# A nanobody interface with a bacterial four helix bundle protein

The target is a bacterial four helix bundle protein with the sequence: MEKAKRFEDLWIWQQARELVKEVYSDFGPGSSASRDYGFKDRIQRASVSVMNNIAEGFERYSNAELARFLDIAKGSCGEVRRLYYTAEDLNYLSSETADQRRTVAKKISGGIASLATHVRSN

The starting nanobody, numbered sequentially along its chain, is: EVQLVESGGGLVQPGRSLTLSCAASGFSVEFYRMGWYRQAPGKQRELVAAINPFTTYYADSVKGRFTISRDNAKNSIYLQMNSLRPEDTALYYCARLYYSLSPDGVVWGQGTQVTVSS

In silico complex, binder last:
Amino acid sequence: MEKAKRFEDLWIWQQARELVKEVYSDFGPGSSASRDYGFKDRIQRASVSVMNNIAEGFERYSNAELARFLDIAKGSCGEVRRLYYTAEDLNYLSSETADQRRTVAKKISGGIASLATHVRSN
Amino acid sequence: EVQLVESGGGLVQPGRSLTLSCAASGFSVEFYRMGWYRQAPGKQRELVAAINPFTTYYADSVKGRFTISRDNAKNSIYLQMNSLRPEDTALYYCARLYYSLSPDGVVWGQGTQVTVSS
């Protein structure tokens, strides 16, 4: 990775940021899950963790550190995807919306994996 | 160092097609939002099309006529321009885009001229 890089320029970070907004909107005040504080806390923290770990890794100076943080971000992304199955099963949102969110999470996860592979190879 | 090199411009008649290419070095196009801008004489530079692995964007003036694509193996992006019109005449620039509204982030190529004229 070249020195003057900014994590804001990576599309995976940009989409992780958008996913965070969607998670907070899906489970915010007035939502079907608004009183399920444990579920809200879990999925919201997982979504923020994706965004934060991409950024944290990018602020490190070594590719090995960047790759390790990308692995953590990918794990958190998988947690978000899995929790949208729970949200669907509990009828907190429509099957269509849940599927859309899982698709977004899967694409972000793929991009994170590609970047981690790229970083380890260079 | 980060570089973008455009090619494929030229003089063409209205209604014809042209493909622009942009070869990137110093970074991988896969991980960034990439795009094509154009600047006609006396006008401001405008975004024509943009791409990342998640989505594409097209300006209204080119929808249905232009197609942006990416080839990660060649570290390149392309702009297929069909049904060209005289108003498409411009200097076309490849760009690595920042997240919207950032004034500092655009990396530019030198540009390739497209002239659509009878």

All structures and binding outcomes described here are computational estimates, and none has been measured.

## The margins of CDR1 and CDR3

The first candidate combines G26K and V106T and is predicted to strengthen binding. Binder Gly26, in CDR1, only grazes target Glu2, and its lysine replacement holds no steady contact; neither does valine or threonine at CDR3 position 106. Elsewhere, binder Gly105 gains a backbone hydrogen bond to target Arg6, although binder Arg96 also comes close to that like charge. The benefit may therefore be indirect, arising from how CDR3 sits. Both changes are carried forward.

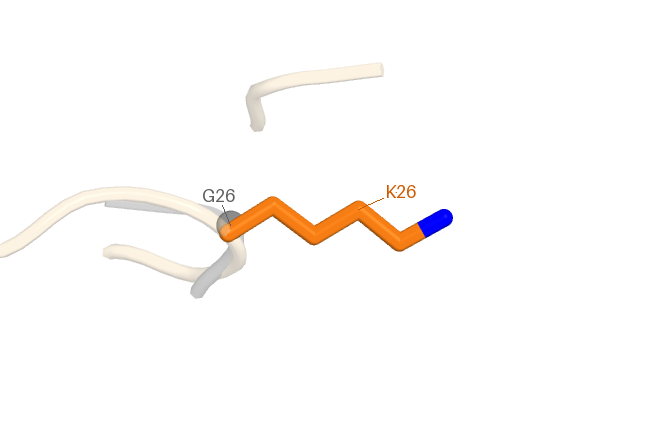
G26K, with the old residue gray and the new one orange; target residues, blue in these close-ups, are too distant to appear here. These views use one predicted model apiece and draw its polar contacts as dashes; the discussion ignores those that don't recur across predictions.

G105Y, in CDR3, is expected to hurt relative to the best design so far. The tyrosine lies against target Lys3 and Arg6, but the backbone hydrogen bond made by glycine disappears. New contacts from binder Val2 to target Ala4 and from binder Glu30 to target Ser114 do not compensate, nor does separating the two arginines. Glycine may permit a backbone shape that a larger residue disfavors.

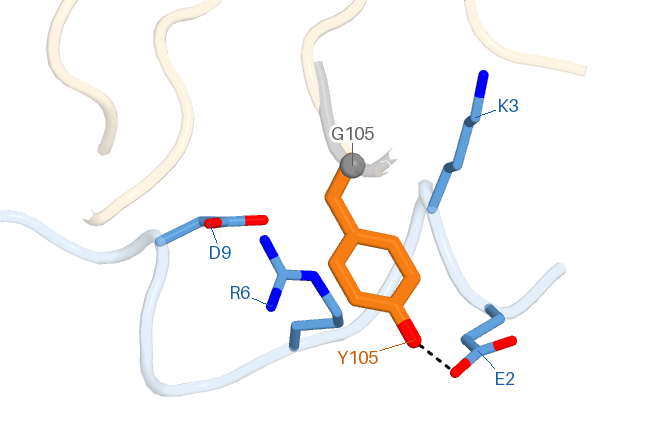
G105Y beside target Glu2, Lys3, Arg6 and Asp9.

## The aromatic residues and their surrounding loops

Together, F31N and F54Y are predicted to weaken binding greatly. Binder Phe31, in CDR1, forms a backbone-to-backbone hydrogen bond with target Trp11 and rests against target Ser114, Leu115 and His118. Binder Phe54, in CDR2, meets target Trp11, Gln15, Val104 and Lys107. The candidate cannot be placed reliably on the target. Asparagine gives up a broad nonpolar surface, while tyrosine adds a hydroxyl that needs room and a partner, so either could be responsible.

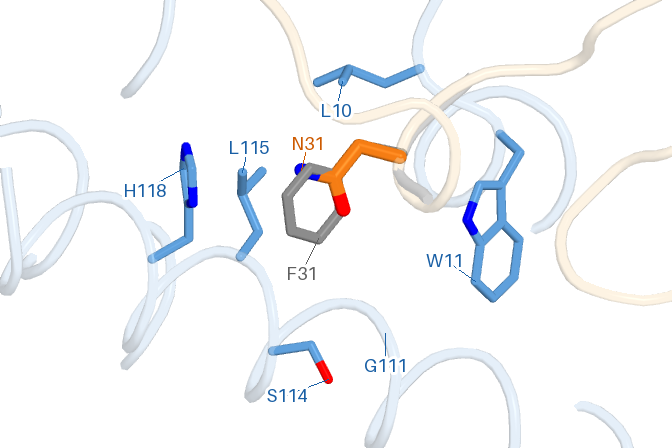
F31N laid onto the earlier design's pose, among target Leu10, Trp11, Ser114, Leu115 and His118.

Pairing F31L with R33N is predicted to destabilize the complex severely. Leucine keeps binder position 31 hydrophobic but lacks the flat ring that lies along the target helix. Binder Arg33 has only glancing contact with target Asp9 and Gln14, which makes the lost ring the likelier cause. With two changes and no dependable model of the complex, this remains an inference.

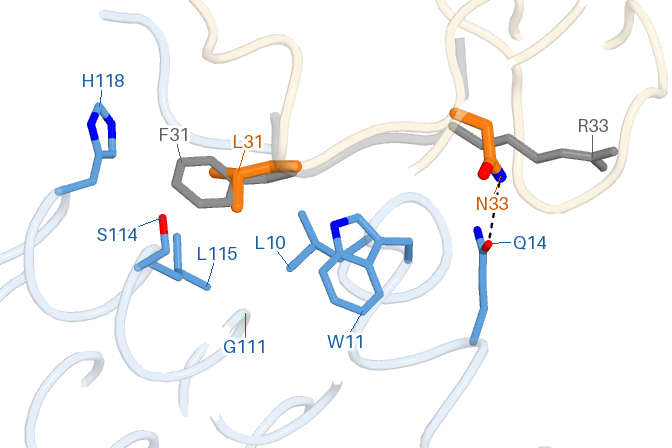
F31L and R33N with nearby target residues, including Trp11, Gln14, Leu115 and His118.

The candidate carrying F54D and L97N is expected to hurt binding substantially. Aspartate at binder position 54 barely reaches target Trp11 and Lys107 and loses Gln15 and Val104, suggesting that a short acid cannot replace the ring even near a lysine. In CDR3, position 97 exchanges a faint contact with target Asp9 for one with Gln14. Binder Glu30 also loses its backbone hydrogen bond to target Trp11, and added packing by binder Val2, Arg96 and Tyr98 does not offset the losses.

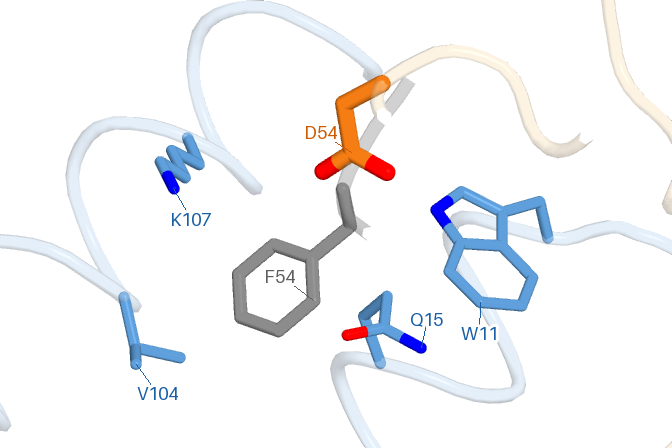
F54D facing target Trp11, Gln15, Val104 and Lys107.

Two CDR1 changes, S28R and Y32D, are predicted to weaken binding sharply. In the best design so far, binder Ser28 skims target His118 and binder Tyr32 leans on target Asp9 and Leu10. No convincing bound arrangement emerges for the candidate. Aspartate would remove the ring and bring a negative charge near target Asp9, a plausible penalty, although the bulky arginine may contribute too.

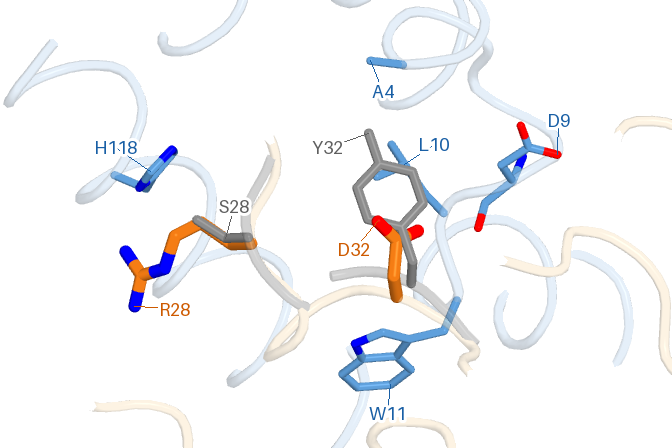
Y32D and S28R superposed on the earlier design's pose, with target Ala4, Asp9, Leu10, Trp11 and His118.

G105E with T106W is predicted to destabilize the complex. Neither new CDR3 side chain settles against the target, and the backbone hydrogen bond from binder position 105 to target Arg6 is lost. Binder Leu101 now meets that arginine, and binder Glu30 bonds to target Ser114, without making up the difference. Both replacements of Gly105 lose the same bond, consistent with a preference for glycine here.

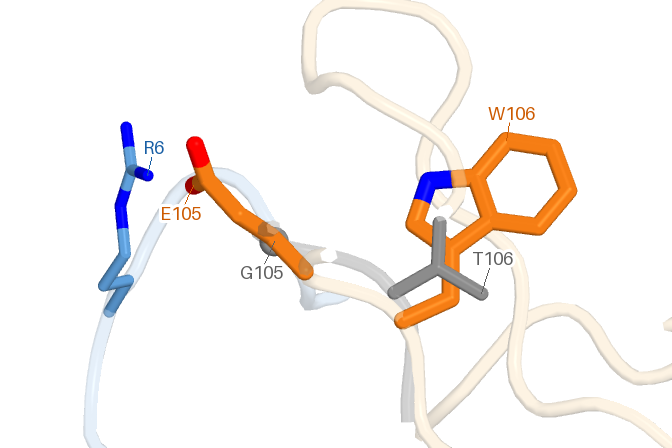
G105E and T106W shown with target Arg6.

Introducing F31S and Y99A is expected to hurt considerably. These changes remove rings from two separate patches: binder Phe31 lies against target Leu115 and His118, and binder Tyr99, in CDR3, against target Gln14 and Arg17. Serine and alanine are probably too small to cover either surface. The candidate's position on the target is uncertain, and the cost cannot be divided between the changes.

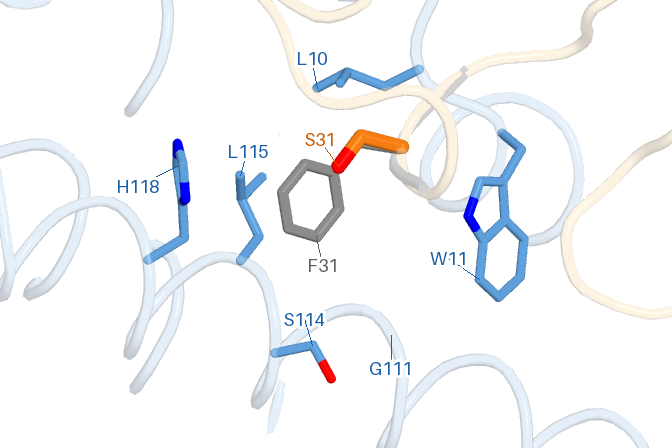
F31S placed on the earlier design's pose, near target Trp11, Ser114, Leu115 and His118.

With F31W and Y32H, binding is predicted to weaken markedly. Both binder positions remain aromatic, yet the model no longer yields a trustworthy complex. Tryptophan may be too large for the site beside target Leu115, while the smaller, more polar histidine may cover target Asp9 and Leu10 less well than tyrosine. Aromatic character alone seems insufficient for this pair.

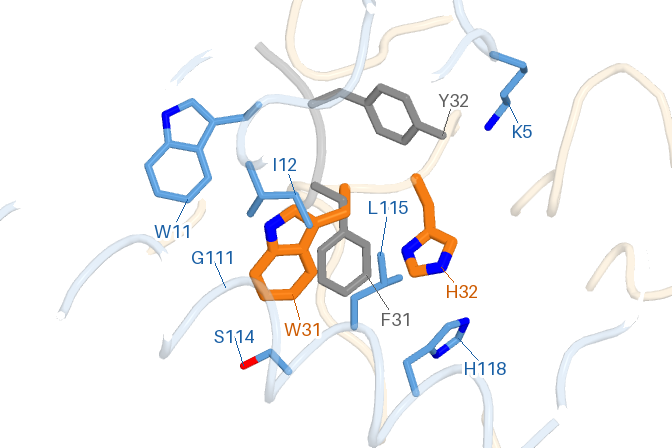
F31W and Y32H amid target residues including Lys5, Trp11, Ile12, Leu115 and His118.

## The centre of CDR3 and the CDR2 turn

The single change L97A is expected to hurt. Binder Leu97 only brushes target Asp9, and alanine makes no lasting contact, so the interface offers little explanation. Leucine may instead support the shape of the binder's own loops.

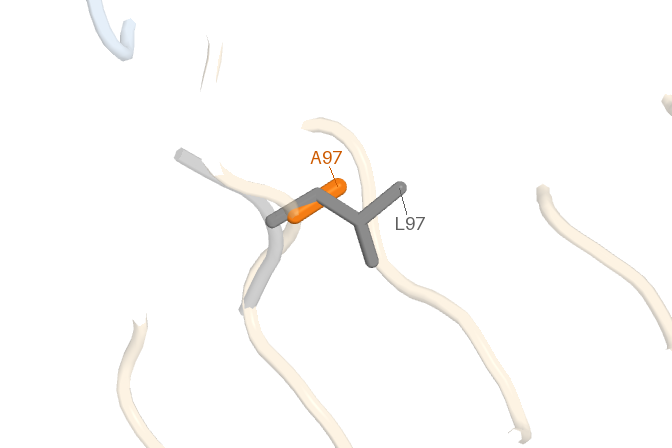
L97A, with no target residue near enough to be drawn.

In CDR2, P53L and F54L are predicted to destabilize the complex greatly. Binder Pro53 and Phe54 join Asn52 in contacting target Trp11, whereas the double leucine variant has no well-defined placement. Proline restricts the backbone and phenylalanine supplies a flat face. Leucine does neither, which suggests that this patch depends on shape as well as hydrophobicity.

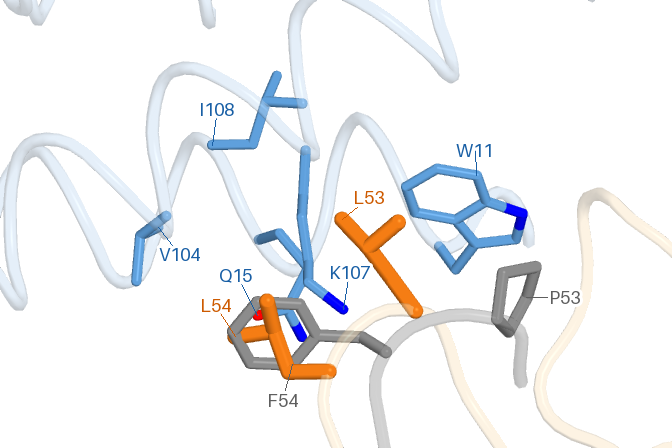
F54L and P53L next to target Trp11, Gln15, Val104, Lys107 and Ile108.

On its own, L97N is predicted to weaken binding by a wide margin. Asparagine keeps the same marginal contact with target Asp9, and binder Arg96 no longer lies near target Arg6, so the contacts do not account for the result. Taken with L97A, it suggests that the loop needs a sizeable nonpolar residue here. It also means that the earlier loss with F54D and L97N cannot be assigned to the aspartate alone.

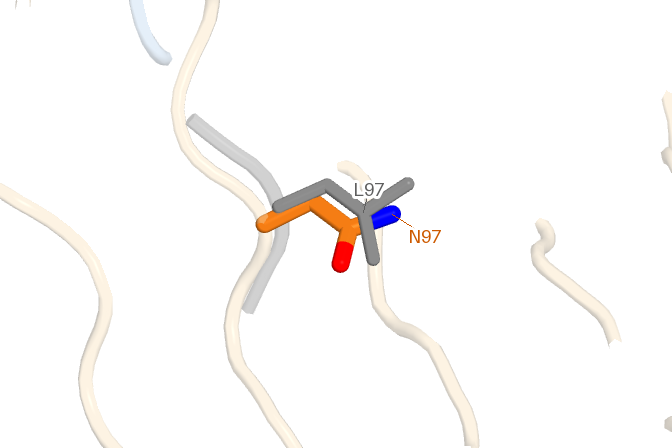
L97N, with no target residue within drawing distance.

Combining S28Y and Y99M is expected to hurt a great deal. The tyrosine at binder position 28 makes fuller contact with target His118 than serine does, and binder Glu30 gains a hydrogen bond to target Ser114. However, binder Met99 retains only target Gln14 and loses Arg17, while binder Asn52 loses its contact with target Trp11. An aromatic ring is a good partner for arginine's flat, charged end, so its removal is a plausible cause.

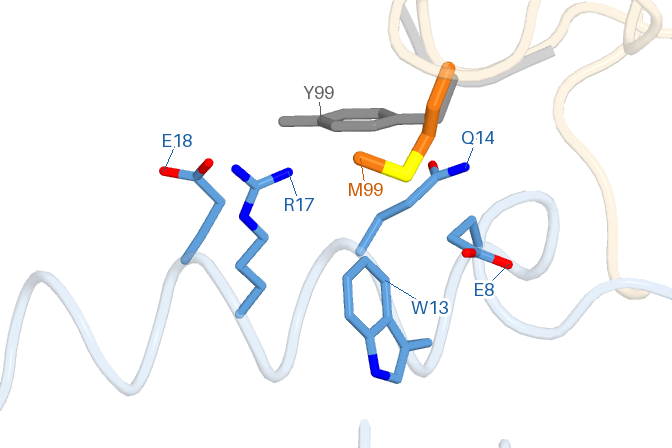
Y99M alongside target Glu8, Trp13, Gln14, Arg17 and Glu18.

Y98A, in CDR3, is predicted to stabilize the complex. Binder Tyr98 rests on target Arg6 and Asp9, which alanine scarcely reaches, but binder Tyr99 gains packing against target Trp13 and binder Tyr32 against target Ala4. Target Arg6 loses both the nearby like charge of binder Arg96 and its hydrogen bond with binder Gly105, showing that this bond is dispensable here. Removing one ring may let its neighbours sit better. The change joins the best design so far.

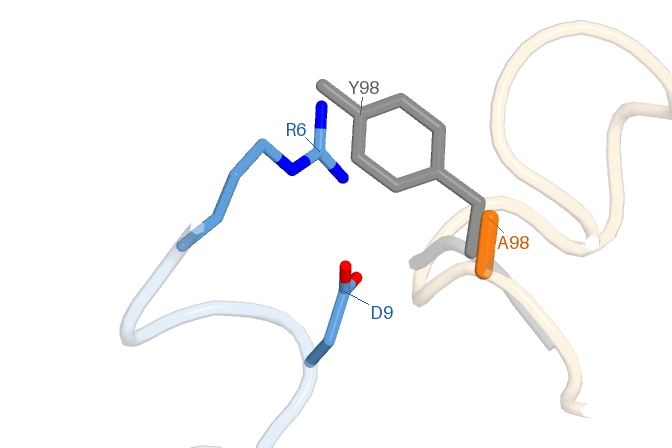
Y98A opposite target Arg6 and Asp9.

On this background, Y32W and Y99S are predicted to weaken binding severely. Binder Tyr99 by now lies against target Glu8, Trp13, Gln14 and Arg17, with a hydrogen bond to Arg17 and a backbone hydrogen bond to target Asp9. Serine keeps a hydroxyl but could hardly span that surface, and tryptophan at binder position 32 may crowd target Ala4, Asp9 and Leu10. No reliable complex is available to distinguish these explanations.

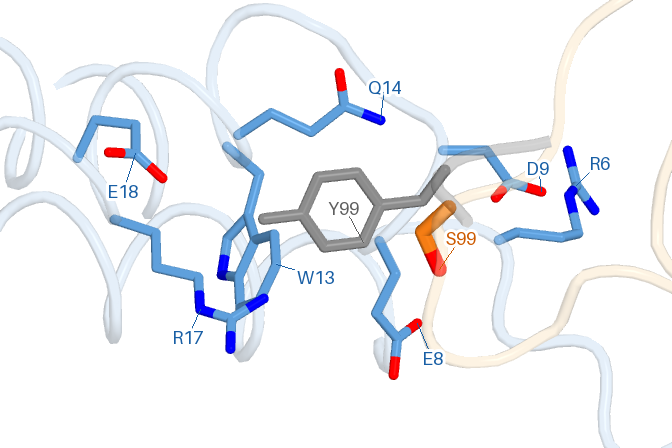
Y99S with surrounding target residues, including Glu8, Asp9, Trp13, Gln14 and Arg17.

## CDR1 and its neighbours

K26H together with E30V is expected to hurt greatly. Binder Lys26 has at most a light contact with target Glu2, whereas binder Glu30 makes a backbone hydrogen bond to target Trp11. Valine could in principle keep such a bond, but its branching near the backbone may alter the loop just before Phe31. The candidate's bound geometry is too uncertain to confirm this.

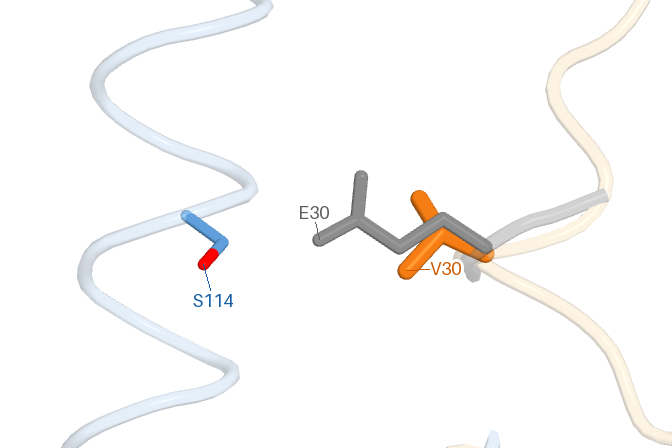
E30V overlaid on the earlier design's pose, with target Ser114.

The pair K26Y and P53K is predicted to destabilize the complex substantially. Binder position 26 is peripheral, while binder Pro53 sits directly against target Trp11. Lysine would loosen the CDR2 turn and could bring a positive charge near target Lys107. Both candidates that replace this proline lack a credible pose, although each also carries a second change.

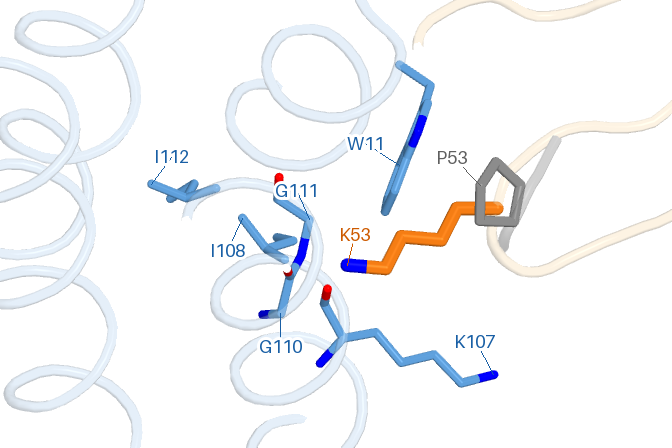
P53K set onto the earlier design's pose, near target Trp11, Lys107, Ile108 and Gly111.

S28A and R33S, both in CDR1, are expected to help. Binder Ala28 skims target His118 much as serine does, and binder Ser33 lightly touches target Asp9, Trp11 and Gln14, where Arg33 in the best design so far has no steady contact. Further away, binder Arg96 gains hydrogen bonds to the backbone of target Lys3 and Ala4, and binder Val2 replaces Tyr32 against that alanine. Removing the long arginine may allow this adjustment, but neither change is tested alone. Both are kept.

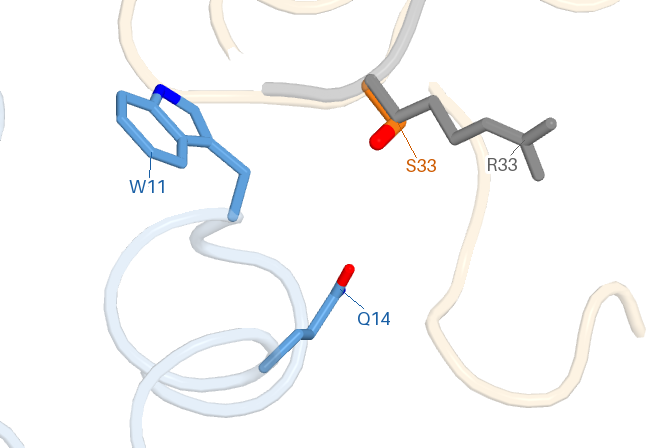
R33S beside target Trp11 and Gln14.

With F31W and D104G, the candidate is predicted to weaken binding considerably. Binder Trp31 preserves the backbone pairing with target Trp11 and the packing on Leu115 and His118, but loses target Ser114. In CDR3, glycine gives up the faint contact of binder Asp104 with target Lys3, and the contacts of binder Val2 and Arg96 with the target's N-terminus vanish. The larger ring, a more flexible CDR3, or both could be responsible.

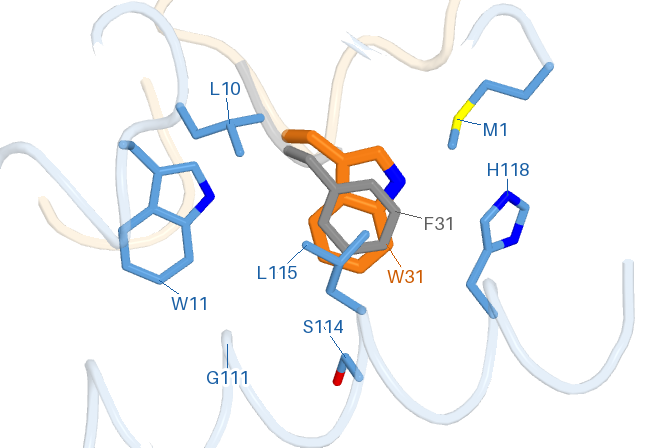
F31W among target residues including Leu10, Trp11, Ser114, Leu115 and His118.

## The interface as a whole

The best design overall carries G26K, S28A, R33S, Y98A and V106T, which together are predicted to strengthen binding greatly over the start, and its interface is modelled with confidence.

Its sequence is: EVQLVESGGGLVQPGRSLTLSCAASKFAVEFYSMGWYRQAPGKQRELVAAINPFTTYYADSVKGRFTISRDNAKNSIYLQMNSLRPEDTALYYCARLAYSLSPDGTVWGQGTQVTVSS

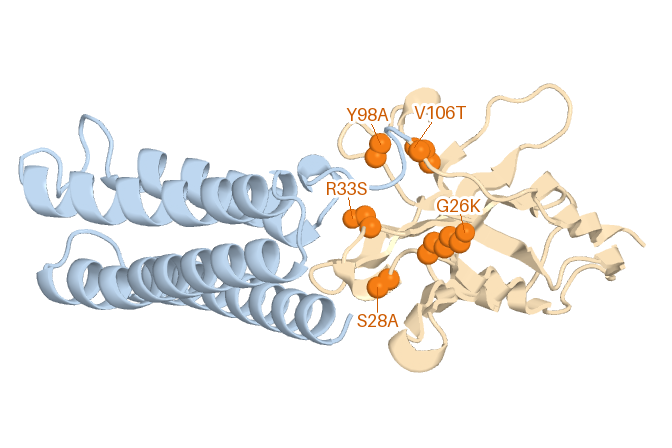
The whole final complex, with the target pale blue, the binder pale orange and side chains that differ from the start as orange spheres.

The predictions favor a binder that surrounds target Trp11 and lays aromatic rings on the adjoining helices. In CDR1, this means Glu30 and Phe31 making backbone hydrogen bonds to that tryptophan, the Phe31 ring against target Ser114, Leu115 and His118, and binder Tyr32 over target Asp9 and Leu10. In CDR2, it means Asn52, a rigid Pro53 and an aromatic Phe54 against the same tryptophan. In CDR3, it means Tyr99 packing and hydrogen bonding along the helix that bears target Arg17, and binder Arg96 reaching the target's N-terminal backbone.

Around these anchors, the predictions favor small residues at binder positions 33 and 98, leucine at 97 and glycine at 105. They disfavor a small or polar residue at 97 and variants that shrink, enlarge or add charge to the anchoring rings, although the evidence on those rings comes from paired changes. Every retained change ends up with little or no direct target contact, which suggests that this surface is best served by keeping the anchors and giving them room to settle.